# Tuning a minibinder against a bacteriophage protein

The surface covered by the binder lay on a bacteriophage protein and was formed mostly by helices and the loops between them. It mixed nonpolar patches with charged side chains and exposed backbone. The 63-residue minibinder laid its first helix across this surface, and a loop near its C-terminus added further contacts.

Target sequence: MSKRPWQKWSEQEEADLRRVWTADGPIKQYLDLFNGRSMHAVLAHGADMGLGERPNRNARAGHPTESAILRALKLGPMDSLELSAKTGISRRTVMKHLKALHAKRHVYVSAWERFGASGYPARIYALGNRKDAPRPPARTPGQKWQDRMSHLKKHRPDEYMRVMARRRANAQRRTGTAKRDIAAQALFGRATA

Starting binder: MSDEYFMENLFIAIYKDYKKLFKDEYKKASPEEKEEIIKEANGLMRDFFGELAKDFDFRDHLD

Predicted structure:
């Protein structure tokens, strides 16, 4: 696809851009004024002219919650909990609006991460219209246990050591207690500790 | 809708940030270096916006 060669912006094009910058509707509705330039080329030039943000004349019709979410995502990809903390909006409401923004292709799932020892994988949202990262496969019971132990070892090493000590004791009890009970019965009685 | 205004303003903000990263280097660059800077800047825009920015080319905007 050939690109249109750069053309110097005329005084008329710039006057028209100043006029439409505050007009209703997306810039794409006015592209016939700009000699076949793309929407993004027009937006970039408006920025270069110092016009700032385009005002939203229908602010009442907008979604303040959705705008807050999108602003937070300018800082980087986040899950719904991080977005809730950053925006001050309840997590349930954030999730509702993330679903709506995703359907409009304003955000996408950039990654999946598991937080905590036993949580389901959480979607990490980012700005843009890119293909969603695939959901990771369900963990096996062994993988779930390994993840729990790794999390405990890192964040609660006291609890990790207690869990591992209990496991060692239980394993010794199954083999050692059974051997002791068999030997005690063979030698005429229960062994006591 | 107001979401389209937000996405337009997001594009403006990111465009300004990325232009700021490259404009001084571009101004001083040789023609060959200018081509590499344009490729890098376009790559950043594509990485951020995906297909939304596929028709945008920094060549016309680095001055």
């Amino acid at each position: 696809m050939s690109k249109r060669p750069w053309q110097k912006w005329s005084e008329q094009e710039e006057a028209d851009l100043r006029r439409v910058w505050t007009a209703d509707g997306p810039i794409k509705q006015y592209l016939d004024l700009f000699n076949g330039r793309s929407m993004h080329a027009v937006l970039a030039h408006g920025a270069d002219m110092g016009l700032g943000e385009r005002p939203n004349r229908n602010a009442r019709a907008g979604h303040p919650t959705e705008s807050a979410i999108l602003r937070a995502l300018k800082l980087g990809p986040m899950d719904s909990l991080e977005l809730s903390a950053k925006t001050g909006i309840s997590r349930r409401t954030v999730m509702k609006h993330l679903k709506a923004l995703h359907a409009k292709r304003h955000v996408y799932v950039s990654a999946w991460e598991r937080f905590g020892a036993s949580g389901y994988p959480a979607r990490i949202y980012a700005l843009g219209n890119r293909k969603d990262a695939p959901r990771p496969p369900a963990r096996t019971p062994g993988q779930k246990w390994q993840d729990r132990m790794s999390h405990l070892k890192k964040h609660r090493p006291d609890e990790y050591m207690r869990v591992m000590a209990r496991r060692r004791a239980n394993a010794q009890r199954r083999t050692g207690t059974a051997k002791r009970d068999i030997a005690a019965q063979a030698l005429f009685g229960r062994a006591t500790a | 809708m107001s979401d389209e205004y937000f996405m337009e303003n997001l594009f403006i903000a990111i465009y300004k940030d990325y232009k700021k990263l490259f404009k001084d280097e571009y101004k001083k660059a040789s023609p060959e270096e200018k081509e590499e800077i344009i490729k890098e800047a376009n790559g950043l825009m594509r990485d951020f916006f995906g297909e939304l920015a596929k028709d945008f080319d920094f060549r016309d905007h680095l001055d």

Nothing was measured: all structures and outcomes came from a predictive model. Each variant was made from, and compared with, the best design up to that point, called the parent sequence.

## 1. Positions 4 and 6

For binding to the target, glutamate 4 to valine with phenylalanine 6 to isoleucine was predicted to be very harmful. Binder Glu4 had packed against target Pro26 and formed a salt bridge with Lys28, while binder Phe6 had rested on target Leu70. The variant could not be placed reliably, and either edit might have been responsible.

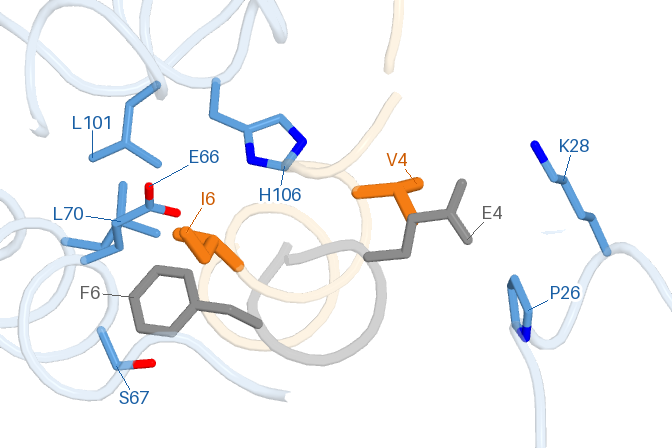
Glutamate 4 to valine and phenylalanine 6 to isoleucine near target Pro26, Lys28 and Leu70, with old side chains gray, new ones orange and target residues blue. Only one of the repeated predictions is pictured each time, with dashes for its possible hydrogen bonds; only those that persist from model to model count as bonds in the text.

## 2. Positions 5 and 53

Tyrosine 5 to isoleucine with alanine 53 to valine probably left the binder holding the target more tightly. Binder Tyr5 had hydrogen-bonded to the backbone of target Ala23 and Gly25. Isoleucine gave up those bonds but still packed against target Gly25 and Asn56. Binder Val53 reached target His40, where alanine had made no lasting contact. Neither edit could be credited alone, and both entered the parent sequence.

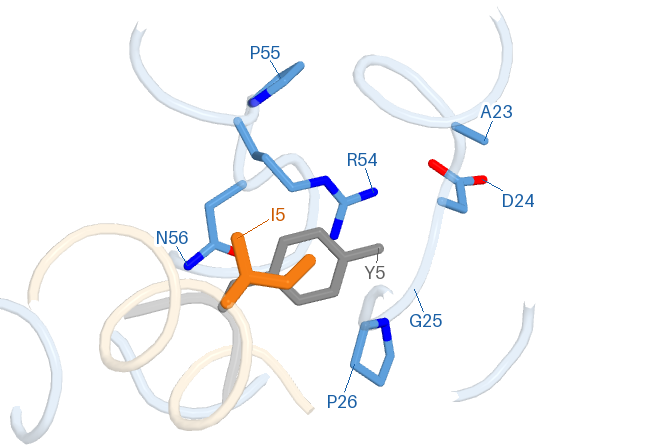
Tyrosine 5 to isoleucine beside target Ala23, Gly25 and Asn56.

## 3. Position 4

The glutamate 4 to proline variant was predicted to bind much worse, and its position on the target was uncertain. Proline could not replace the salt bridge to target Lys28 and may also have disturbed the start of the helix.

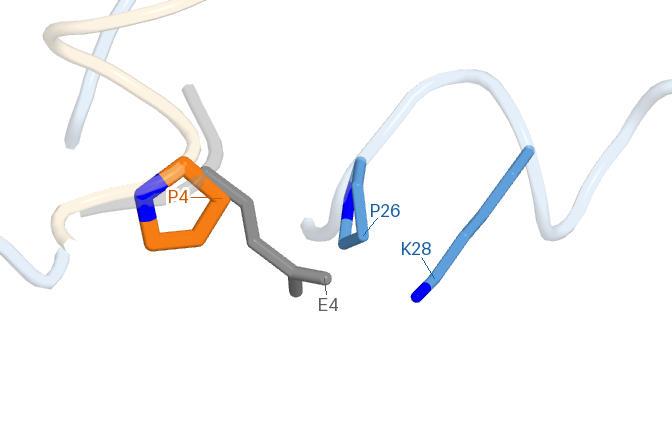
Glutamate 4 to proline near target Pro26 and Lys28.

## 4. Positions 9 and 12

Asparagine 9 to lysine with isoleucine 12 to valine brought a large predicted loss in affinity. Binder Asn9 had hydrogen-bonded to the backbone of target Arg54, and binder Ile12 had packed against target Trp21 and Leu43. No dependable arrangement emerged. A positive charge beside arginine, a smaller nonpolar side chain, or both could have been the cause.

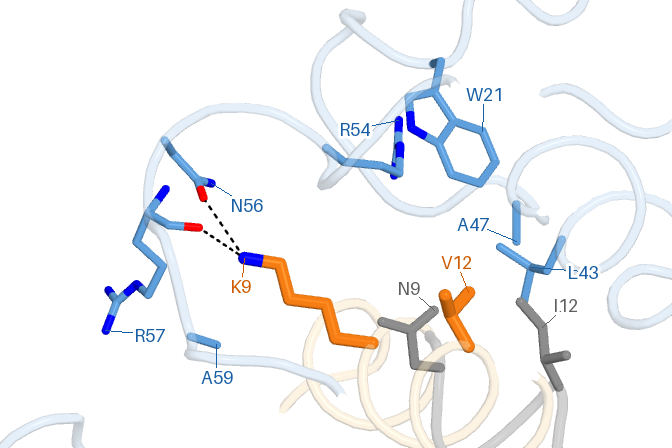
Asparagine 9 to lysine and isoleucine 12 to valine near target Trp21, Leu43 and Arg54.

## 5. Position 5

For binding, isoleucine 5 to glutamine was computed to be harmful. Isoleucine had packed against target Gly25 and Asn56, whereas glutamine only grazed Pro55 and Asn56, and the binder shifted. A flexible polar side chain apparently sat less well on these loops.

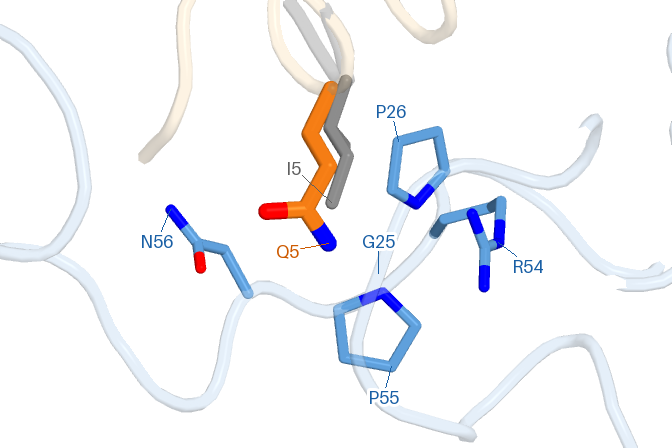
Isoleucine 5 to glutamine near target Gly25, Pro55 and Asn56.

## 6. Position 55

Aspartate 55 to asparagine probably left the binder attached about as tightly. The hydrogen bond from binder Asp55 to target His40 disappeared, and asparagine merely brushed target Ser38. The backbone of binder Leu52 bonded to that histidine instead, perhaps compensating. The parent sequence kept aspartate.

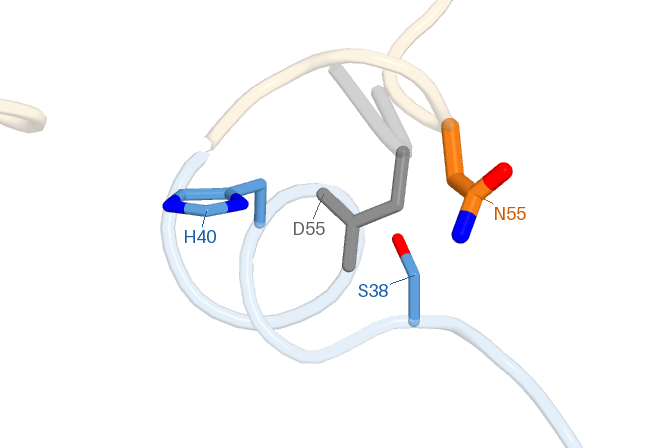
Aspartate 55 to asparagine beside target Ser38 and His40.

## 7. Position 49

The phenylalanine 49 to proline variant was predicted to bind better. Phenylalanine had hardly reached target Asn129, but proline packed against target His106 and Leu127. The binder shifted, bringing its Leu52 onto target Met39 and Leu43. Proline restricts the backbone and may have held this loop in a favorable shape. The edit was carried forward.

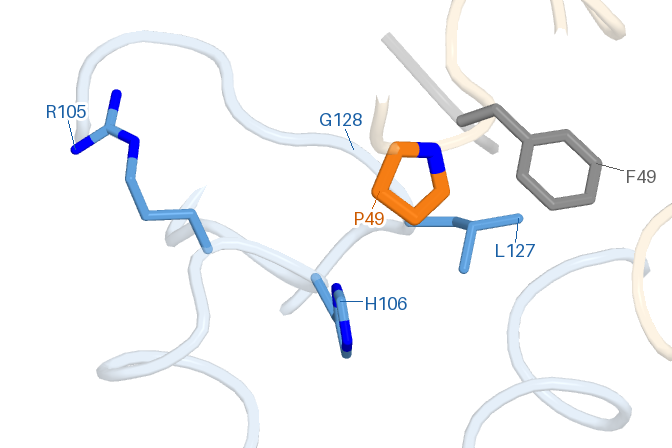
Phenylalanine 49 to proline beside target His106 and Leu127.

## 8. Position 52

Leucine 52 to threonine gave a predicted gain in affinity. Leucine had packed against target Met39 and Leu43, yet threonine made no persistent contact, so the local contacts did not explain the result. The benefit may have arisen in the first helix, where binder Ile5 gained packing on target Arg54, and binder Leu10 on target Ser67 and Arg71. Threonine joined the parent sequence.

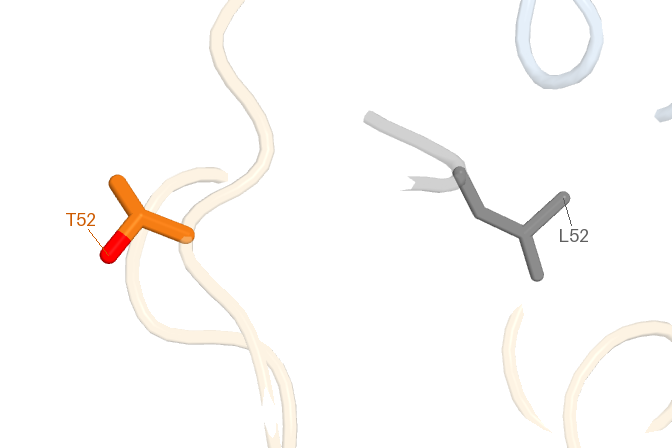
Leucine 52 to threonine, with no target residue near enough to draw.

## 9. Position 6

For binding to the target, phenylalanine 6 to threonine was predicted to be severely harmful. By this stage the ring lay against target His63, Glu66 and Ser67. Threonine packed against target Ala61 instead, and the binder shifted, losing contacts with target Gly25 and Pro26. The broad ring had probably helped seat the helix.

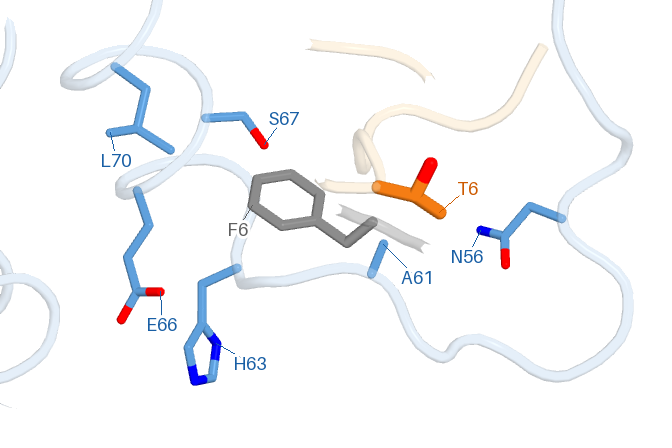
Phenylalanine 6 to threonine near target Ala61, His63, Glu66 and Ser67.

## 10. Positions 47 and 53

Aspartate 47 to asparagine with valine 53 to isoleucine probably left the binder holding on less tightly. Binder residue 47 traded its backbone hydrogen bond to target Lys74 for contacts with Asn129 and Arg130, while binder residue 53 stayed on target His40. The accompanying shift took binder Phe6 off target His63 and Glu66, a plausible cost that could not be assigned to either edit.

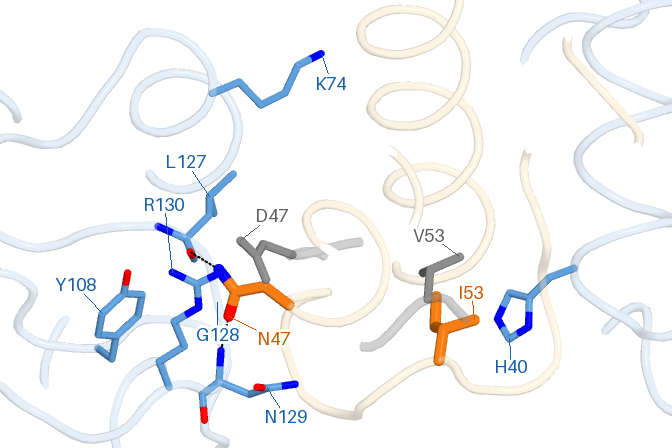
Aspartate 47 to asparagine and valine 53 to isoleucine near target His40, Lys74, Asn129 and Arg130.

## 11. Positions 8 and 49

The variant with glutamate 8 to methionine and proline 49 to isoleucine was predicted to bind far worse. Binder Glu8 had formed a salt bridge with target Arg54 and a hydrogen bond to the backbone of Ile27, a role methionine could not fill. Binder Pro49 had packed against target Leu70, His106 and Leu127. The model found no trustworthy placement, and the edits' effects could not be separated.

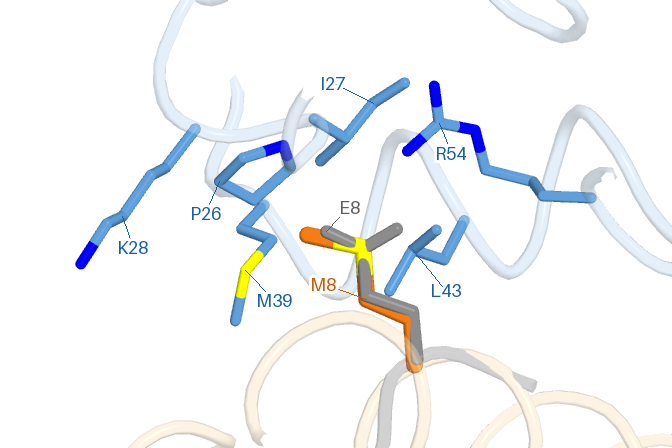
Glutamate 8 to methionine near target Ile27 and Arg54.

## 12. Positions 12 and 55

Isoleucine 12 to leucine with aspartate 55 to glutamate produced a large computed loss in affinity. Leucine still packed against target Trp21 and Leu43. The longer glutamate lost aspartate's hydrogen bonds to target Ser38 and His40, and binder Leu10 left target Ser67 and Arg71. Both edits preserved chemistry, suggesting that shape mattered at one or both sites.

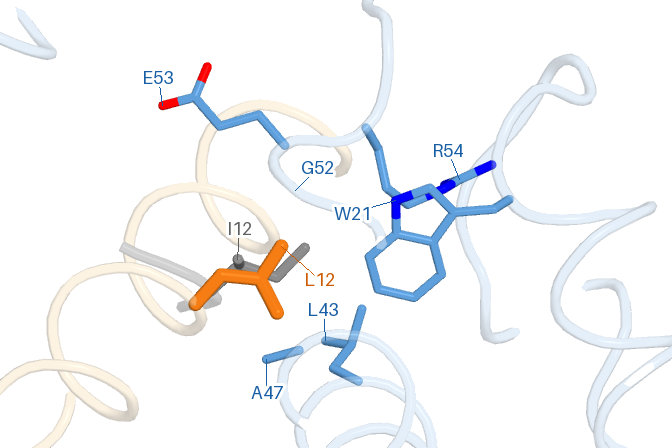
Isoleucine 12 to leucine beside target Trp21 and Leu43.

## 13. Position 11

For binding, phenylalanine 11 to tyrosine was predicted to be strongly harmful. Tyrosine kept the packing against target His40 and Leu43 and added a hydrogen bond to the His40 backbone. However, binder Pro49, Asp55 and Phe56 lost contacts with target Leu70, Ser38 and Ala41, respectively. Accommodating the hydroxyl may have unsettled the binder's loop.

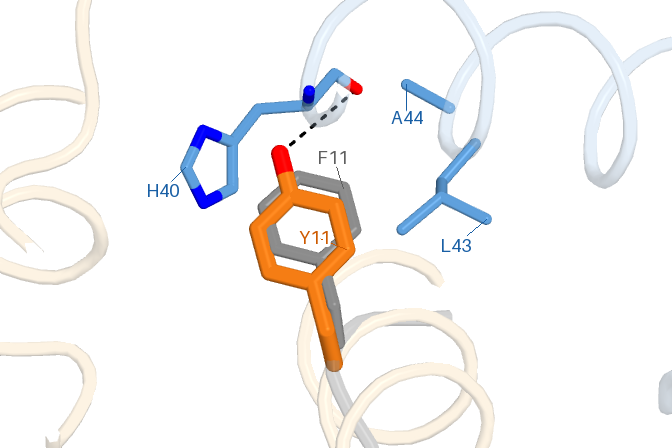
Phenylalanine 11 to tyrosine beside target His40, Leu43 and Ala44.

## 14. Position 18

Tyrosine 18 to alanine probably left the binder attached just as tightly. Tyrosine had packed against target Lys74 and hydrogen-bonded to its backbone. Alanine did neither, but binder Leu44 gained packing on that lysine, possibly making up the difference. The parent sequence retained tyrosine.

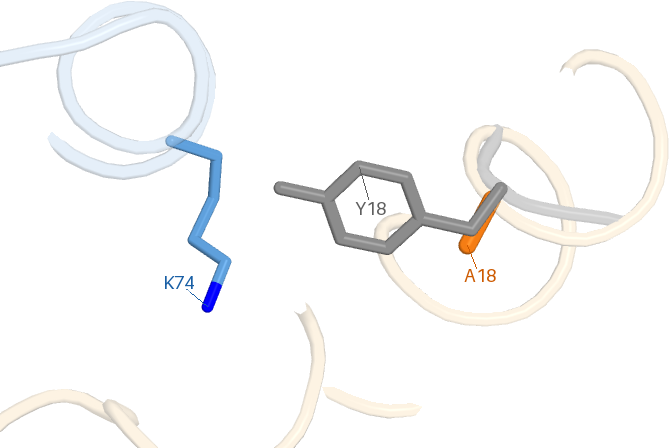
Tyrosine 18 to alanine beside target Lys74.

## 15. Positions 10 and 55

The variant with leucine 10 to isoleucine and aspartate 55 to tyrosine was predicted to bind worse. Isoleucine kept contact with target Ser67 and Leu70 but lost Arg71. Tyrosine packed against target Met1 in place of aspartate's hydrogen bonds to Ser38 and His40. Either loss might have contributed.

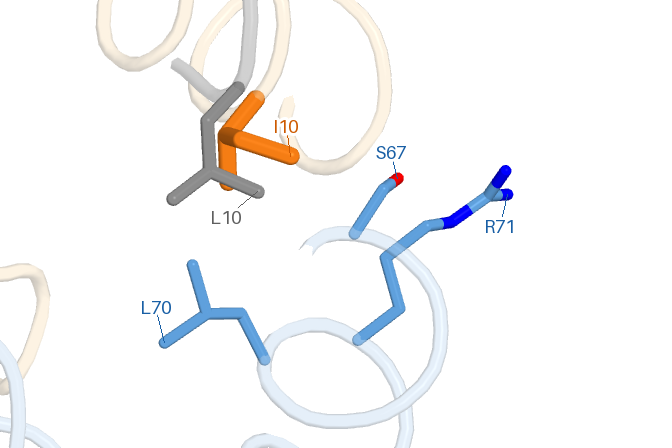
Leucine 10 to isoleucine beside target Ser67, Leu70 and Arg71.

## 16. Position 8

Glutamate 8 to tyrosine caused a large predicted loss in affinity, with no reliable docking position. Glutamate had nestled against target Pro26, Ile27 and Leu43 while pairing with Arg54. Tyrosine lacked the charge and was probably too bulky. This single edit pointed directly to the importance of binder Glu8.

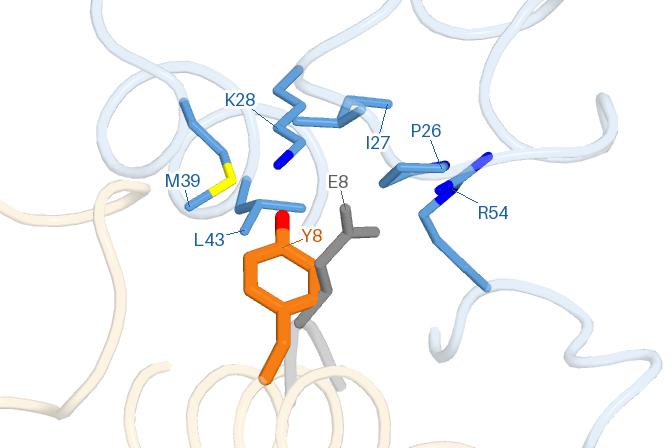
Glutamate 8 to tyrosine near target Pro26, Ile27, Leu43 and Arg54.

## What the predictions favored

The best design was variant 8, which combined tyrosine 5 to isoleucine, phenylalanine 49 to proline, leucine 52 to threonine and alanine 53 to valine. It was predicted to bind far better than the starting binder, with a confidently modelled interface.

Final binder: MSDEIFMENLFIAIYKDYKKLFKDEYKKASPEEKEEIIKEANGLMRDFPGETVKDFDFRDHLD

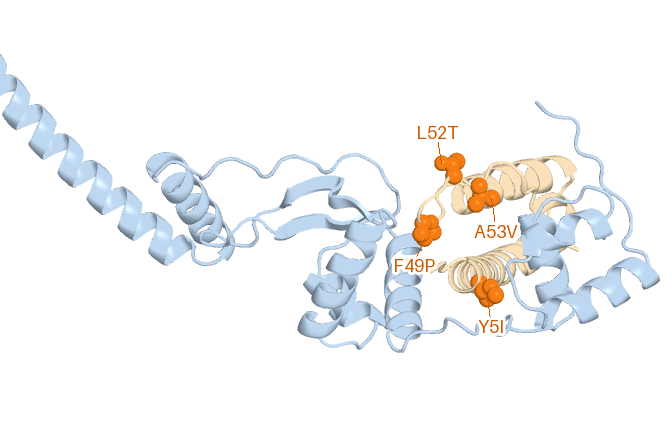
The final complex, with the target pale blue, the binder pale orange and side chains that differ from the start as orange spheres.

The predictions favored acidic side chains at binder positions 4 and 8, facing target Lys28 and Arg54. They also favored nonpolar packing along the first helix: isoleucine rather than glutamine at 5, a phenylalanine ring at 6, and phenylalanine at 11 against target His40 and Leu43. Binder Asn9, Leu10 and Ile12 looked worth preserving, although they were edited only in pairs. Binder Tyr18 appeared dispensable.

In the binder's loop, the model preferred proline at 49, against target His106 and Leu127, and threonine over leucine at 52. Position 55 tolerated asparagine, while larger residues there appeared only in poorer double variants. The clearest things to avoid were proline at 4, a small polar residue at 6, and tyrosine at 8 or 11.